The target is the RNA polymerase sigma factor SigS from Eubacteriales.

Target sequence: MDNILQLYNEIYDEYYKKVFAFFRRDFSYEDSEDLVQQVFMRLWQWLANTYAVKNKKSLIFSIARNVRTDMYRKNMLKFECNELIEELDLCDNSDFTRIAEYKMLISKLSDKERYLLLLSYEGYDSNEIANKLNLNPSTVRTRLQRIRKKIR

Starting binder sequence: SKKEWKESVEEVRENAEERLGALAARKQAIEERGADEEDEEELDEIKDEALELVDQNDDLVDELIMDSSNDEEDEELIENLQQDIKAFTAAAL

All structures and binding effects described here are computed, and none has been measured.

The first mutant is L51G+E75Q. Binder L51, in helix 2, rests against target T142 and R143, while E75, in helix 3, forms a salt bridge with target K17. Predicted binding is much weaker than for the starting design, and no reliable pose emerges. Glycine gives up a packing side chain and tends to loosen helices, while glutamine removes a charge, so either could contribute.

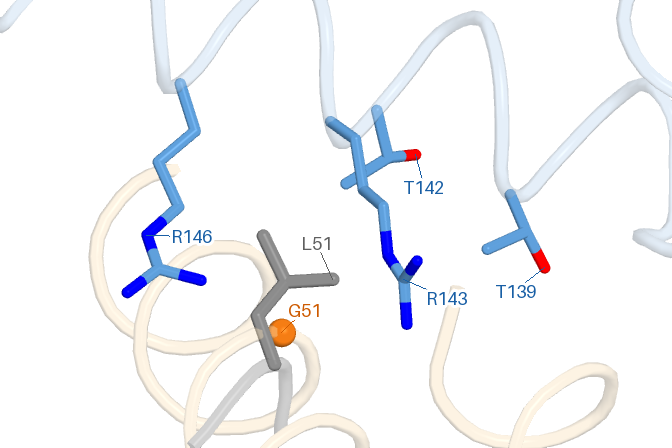
L51G near target T139, T142, R143 and R146, with the old side chain gray, the new one orange and target residues blue. Only one of the repeated predictions is pictured each time, with dashes for its possible hydrogen bonds; the discussion ignores those that don't recur across predictions.

L93E changes the binder's C-terminal residue, which lies against target T139 and T142. The mutation is predicted to be harmful, leaving the binder's position uncertain. Threonine offers a methyl group for packing, which probably suits leucine better than a carboxylate.

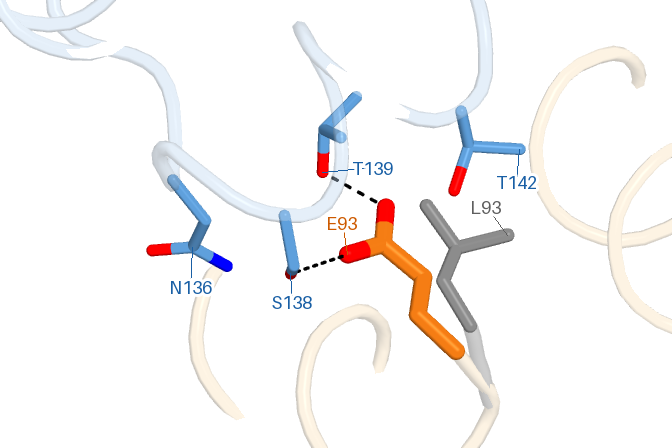
L93E near target N136, S138, T139 and T142.

K47F replaces a helix 2 lysine that touches target T142 and hydrogen-bonds to Q145. Predicted binding becomes far weaker, with no dependable model of the complex. Lysine can pack with its flexible stem and donate a hydrogen bond from its tip, whereas a rigid phenyl ring has no such donor and may fit poorly.

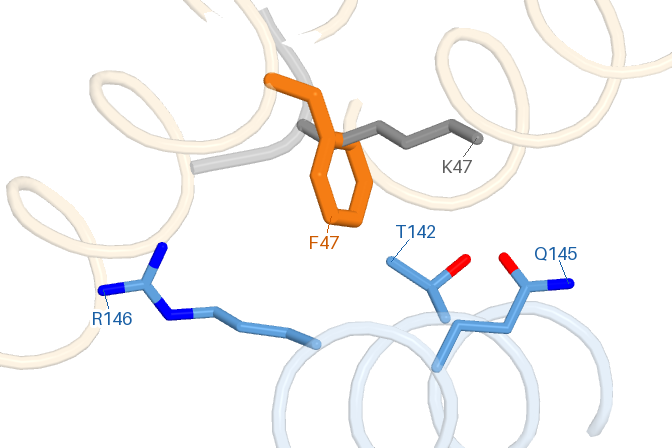
K47F near target T142, Q145 and R146.

L51V alters only the leucine that meets target T142 and R143. This is predicted to be harmful, and the pose is unresolved. Valine is also hydrophobic, but it is shorter and branches close to the backbone, so it may not reach the same surface.

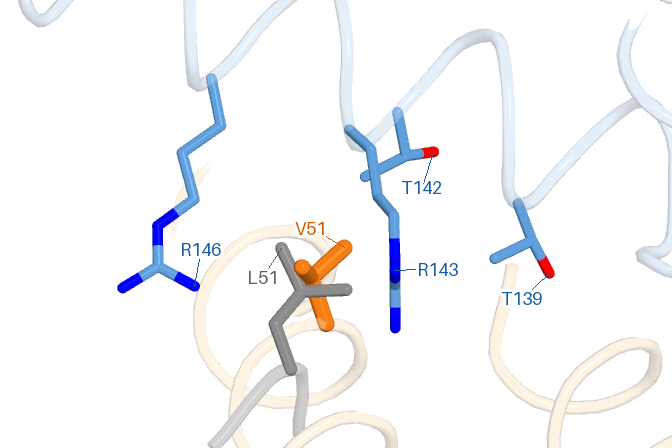
L51V near target T139, T142, R143 and R146.

In D62N+N70H, the helix 2 aspartate being replaced touches target F22 and forms salt bridges with R25 and R68. Binder N70, in the following loop, lies against target E14 and hydrogen-bonds to its backbone. The pair is predicted to be very harmful, and no trustworthy pose results. Losing a negative charge between arginines is a plausible cause, though the histidine may matter too.

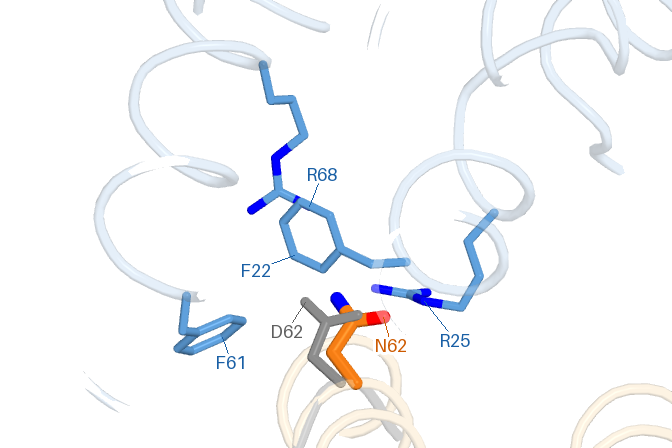
D62N, laid onto the earlier design's pose, near target F22, R25, F61 and R68.

L51M puts methionine where leucine contacts target T142 and R143. Predicted binding is weaker, with the docking uncertain. Methionine has the reach that valine lacks, which suggests that leucine's branched shape matters as well as its length and hydrophobicity.

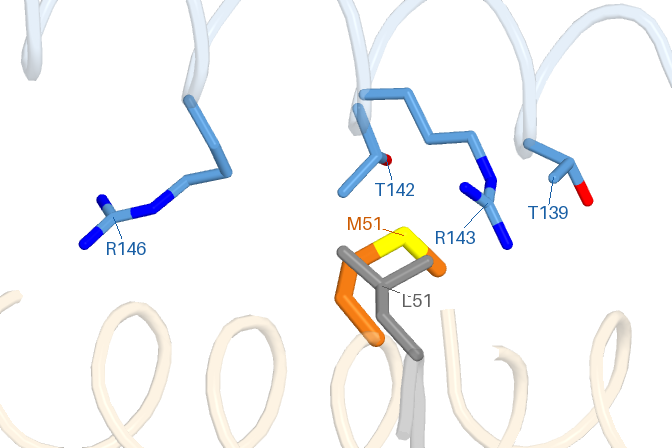
L51M near target T139, T142, R143 and R146.

L51D places an acid at that same contact with target T142 and R143. It is predicted to be strongly harmful, and the binder finds no settled pose. Nearby arginines might seem to invite a negative charge, but this position appears to need nonpolar packing. Both hydrophobic substitutes cost less than aspartate does.

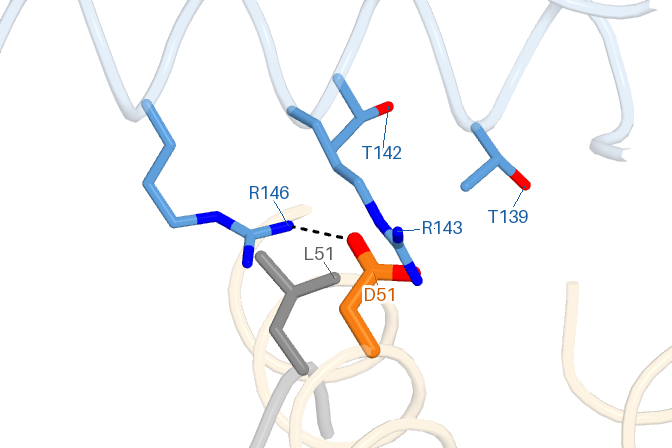
L51D near target T139, T142, R143 and R146.

K47I+Q56E+D58A lies entirely in helix 2. Binder K47 contacts target T142 and Q145, Q56 has no lasting target contact, and D58 leans on target R25 and forms a salt bridge with it. Together the mutations give weaker predicted binding and no reliable pose. Isoleucine cannot keep the hydrogen bond, nor alanine the salt bridge, but their effects cannot be separated.

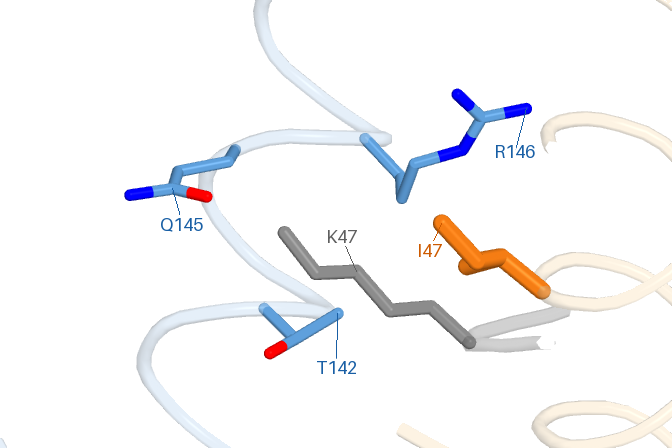
K47I near target T142, Q145 and R146.

D55Q+S68W changes a helix 2 aspartate paired with target R143 and a loop serine joined to target K18 by a backbone hydrogen bond. Predicted binding is much weaker, and the complex cannot be modelled with confidence. Neutralizing the acid may be responsible, or tryptophan may crowd the loop.

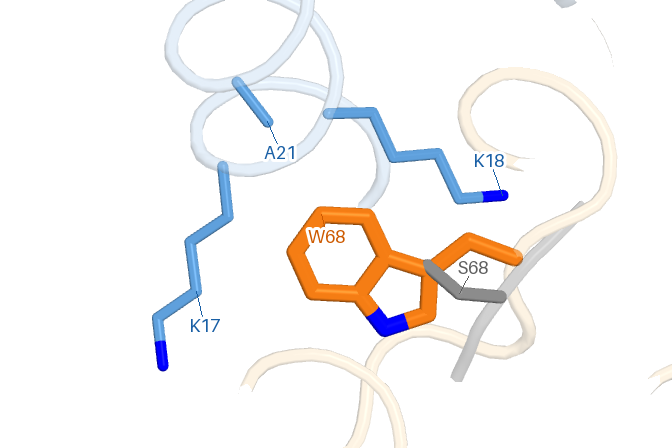
S68W near target K17, K18 and A21.

D62E lengthens the acid that sits against target F22 and pairs with R25 and R68. The mutation is predicted to be helpful, and this becomes the best design so far. E62 keeps those contacts and adds a salt bridge with target R65, probably because the extra methylene carries its charge farther into the arginine cluster. Elsewhere, binder L51 gains a backbone hydrogen bond with target R143, while D58 and N70 stop packing against target R25 and E14, respectively.

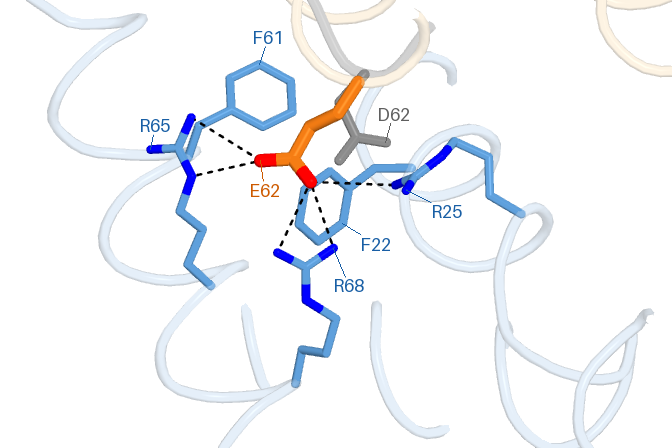
D62E near target F22, R25, F61, R65 and R68.

K47M+E75A is built on the E62 design, where binder K47 lies along target T142 and R146 and hydrogen-bonds to Q145, and E75 pairs with target K17. The combination is predicted to be very harmful and yields no dependable pose. Methionine mimics lysine's stem without its amine, again hinting that the polar tip matters, although alanine also removes a salt bridge.

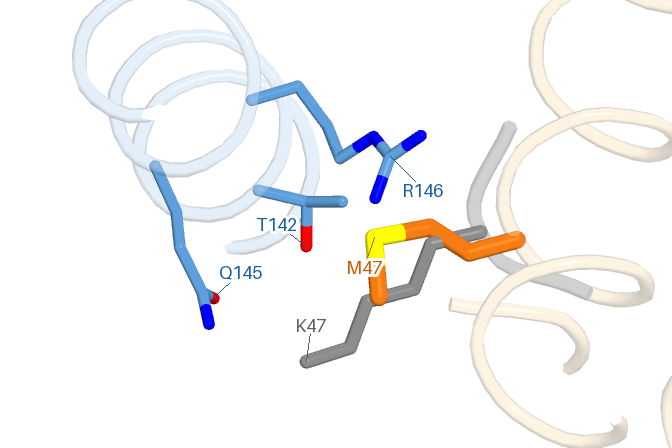
K47M near target T142, Q145 and R146.

L23A+N70S+E75Q spans much of the binder. L23, in helix 1, makes no steady contact with the target, N70 hydrogen-bonds to the backbone of target E14, and E75 pairs with target K17. Predicted binding is stronger, so all three mutations join E62 in the best design so far. A23 still has no steady contact, S70 preserves the hydrogen bond, and Q75 only grazes target K17, K18 and A21. Binder K86 now packs against target L135, and L51 loses its backbone hydrogen bond.

These contacts do not clearly explain the gain. They do show that the K17 salt bridge is dispensable here, which points toward glycine as the main problem in L51G+E75Q.

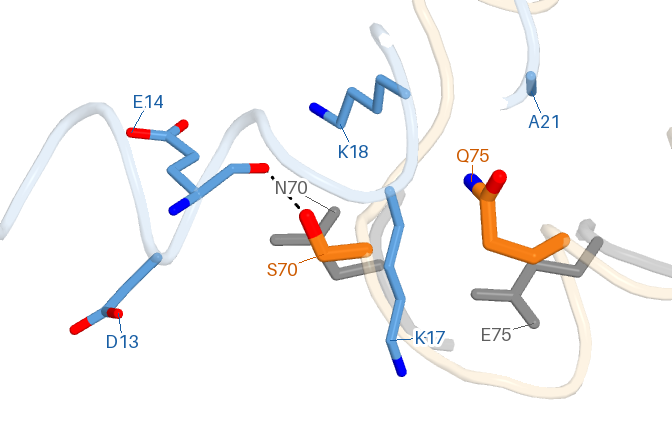
N70S and E75Q near target D13, E14, K17, K18 and A21.

E62D+N80E shortens the acid that touches target F22 and bridges R25, R65 and R68, and changes a helix 3 residue with no stable target contact. Predicted binding is far weaker than for the best design so far. D62 retains only the R25 salt bridge, E80 makes no steady contact, and binder D58 loses a backbone hydrogen bond with target R25. Shorter reach fits the earlier D62E result, though the added charge at position 80 may share responsibility.

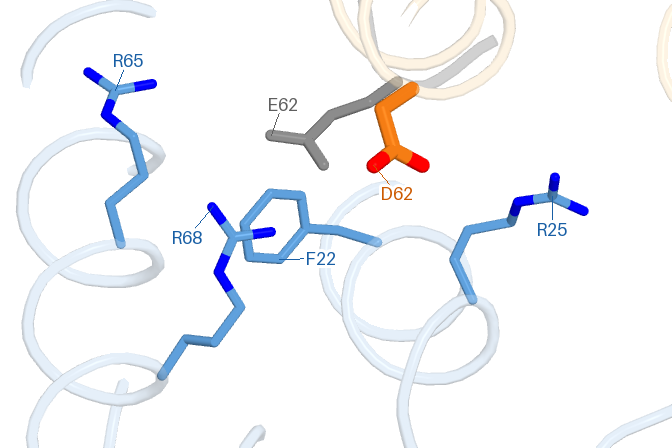
E62D near target F22, R25, R65 and R68.

D48R+V54L+D55E alters helix 2, where D48 pairs with target R146, V54 brushes target R143, and D55 forms a salt bridge with that same arginine. This mutant is predicted to be strongly harmful, with no credible pose. Placing arginine opposite R146 would turn attraction into repulsion, making it the likeliest cause, but the other two mutations are not tested alone.

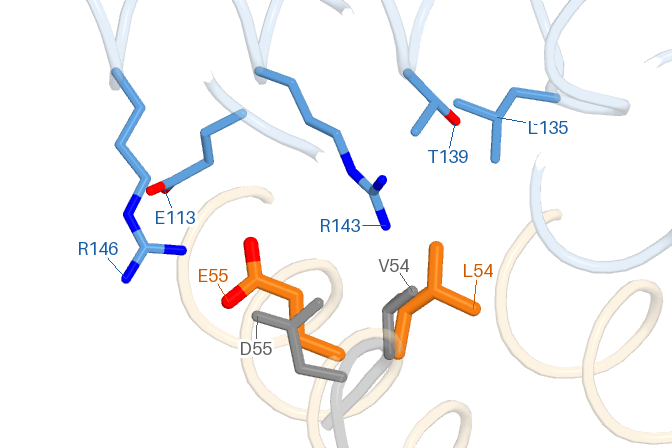
D55E and V54L near target E113, L135, T139, R143 and R146.

D55P+E62A+K86V replaces the acid paired with target R143, the acid in the arginine cluster, and a helix 3 lysine. That lysine hydrogen-bonds to target N134, packs against L135 and N136, and has a backbone hydrogen bond with N136. Predicted binding is much weaker, and the binder's placement is uncertain. Several polar interactions become impossible at once, and proline may also kink helix 2.

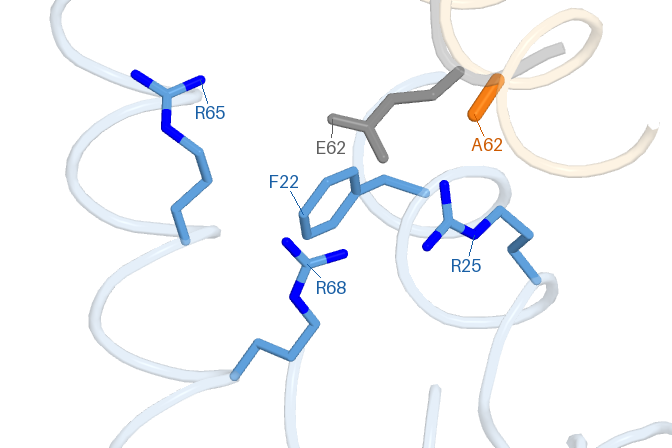
E62A near target F22, R25, R65 and R68.

E62I puts a hydrophobic side chain in place of the glutamate contacting target F22, R25, R65 and R68. On its own, it is predicted to be very harmful. I62 packs against F22 and R25 but can form no salt bridges. Binder K47 also loses its hydrogen bond to target Q145, L51 its packing on R146, and D58 its backbone hydrogen bond with R25. Packing alone apparently cannot substitute for negative charge here.

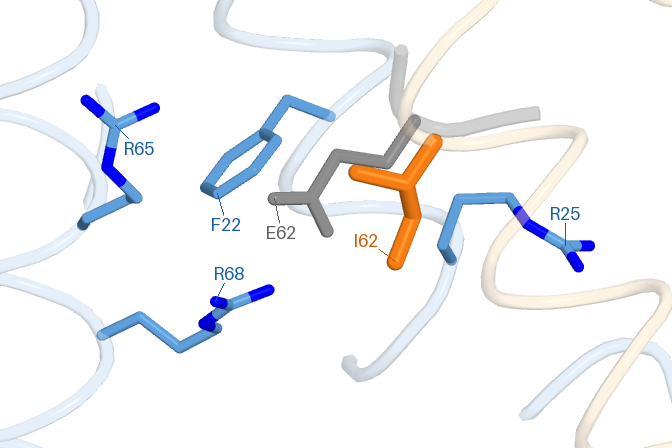
E62I near target F22, R25, R65 and R68.

D48I+L51F+M66Q changes three helix 2 residues. D48 pairs with target R146, L51 nestles against target T142, R143 and R146, and M66 rests on target F61. The result is far weaker predicted binding, without a reliable pose. A lost salt bridge, an oversized ring and a polar group beside F61 could each contribute.

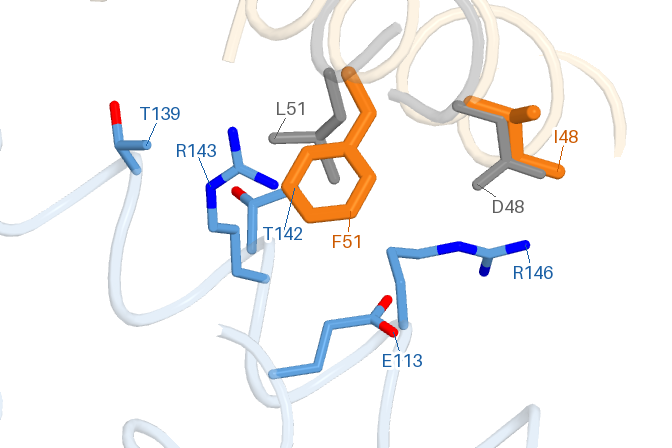
L51F and D48I, laid onto the earlier design's pose, near target E113, T139, T142, R143 and R146.

I30F+N80K changes residues in helices 1 and 3, neither in steady contact with the target. The pair is predicted to be helpful, and both mutations are kept. Neither new side chain settles on the target, but binder E40 gains a salt bridge with target K149, and D58 no longer sits close to the like charge of target D26. The effect is presumably indirect, perhaps a small shift in the helix bundle, and cannot be assigned to either mutation.

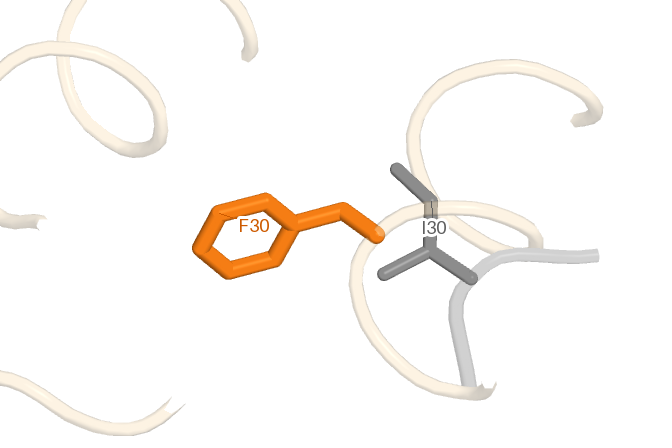
I30F, with no target residue close enough to be drawn.

The best design overall carries L23A+I30F+D62E+N70S+E75Q+N80K. Its predicted binding is far stronger than the starting design's, and its interface is modelled with confidence.

Final binder sequence: SKKEWKESVEEVRENAEERLGAAAARKQAFEERGADEEDEEELDEIKDEALELVDQNDDLVEELIMDSSSDEEDQELIEKLQQDIKAFTAAAL

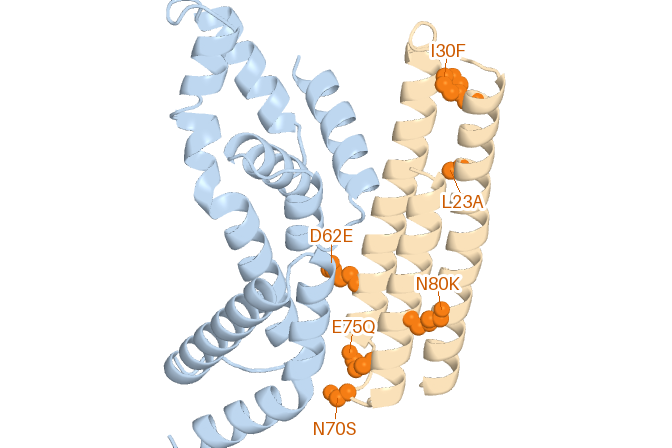
The whole final complex, with the target pale blue, the binder pale orange and side chains that differ from the start as orange spheres.

Against this target, the predictions favor an acidic face on binder helix 2. In the final model, E40 pairs with target K149, D44 with R146 and K149, D48 with R146, D55 with R143, D58 with K112, and D67 with K57. The clearest preference is for glutamate at position 62, beside target F22 and the arginine cluster, although only its R68 salt bridge persists in that model.

Nonpolar contacts complete the surface. Leucine is favored at binder position 51, against target T142, R143 and R146, and at position 93, against T139 and T142. Binder V61 covers target R25, I65 lies on K18, A21, F22 and R25, and M66 meets F61, though none of these three is tested alone. Lysines at binder positions 47 and 86 combine packing with hydrogen bonds to target Q145 and N134, respectively. Loop serines 68 and 70 hydrogen-bond with target K18 and E14, while position 75 need not be charged.

The predictions argue against replacing L51, even conservatively, putting an acid at position 93 or phenylalanine at 47, and giving up the charge or reach of E62. Mutants that neutralize or reverse other helix 2 acids also fare poorly, though that evidence comes only from combined mutations.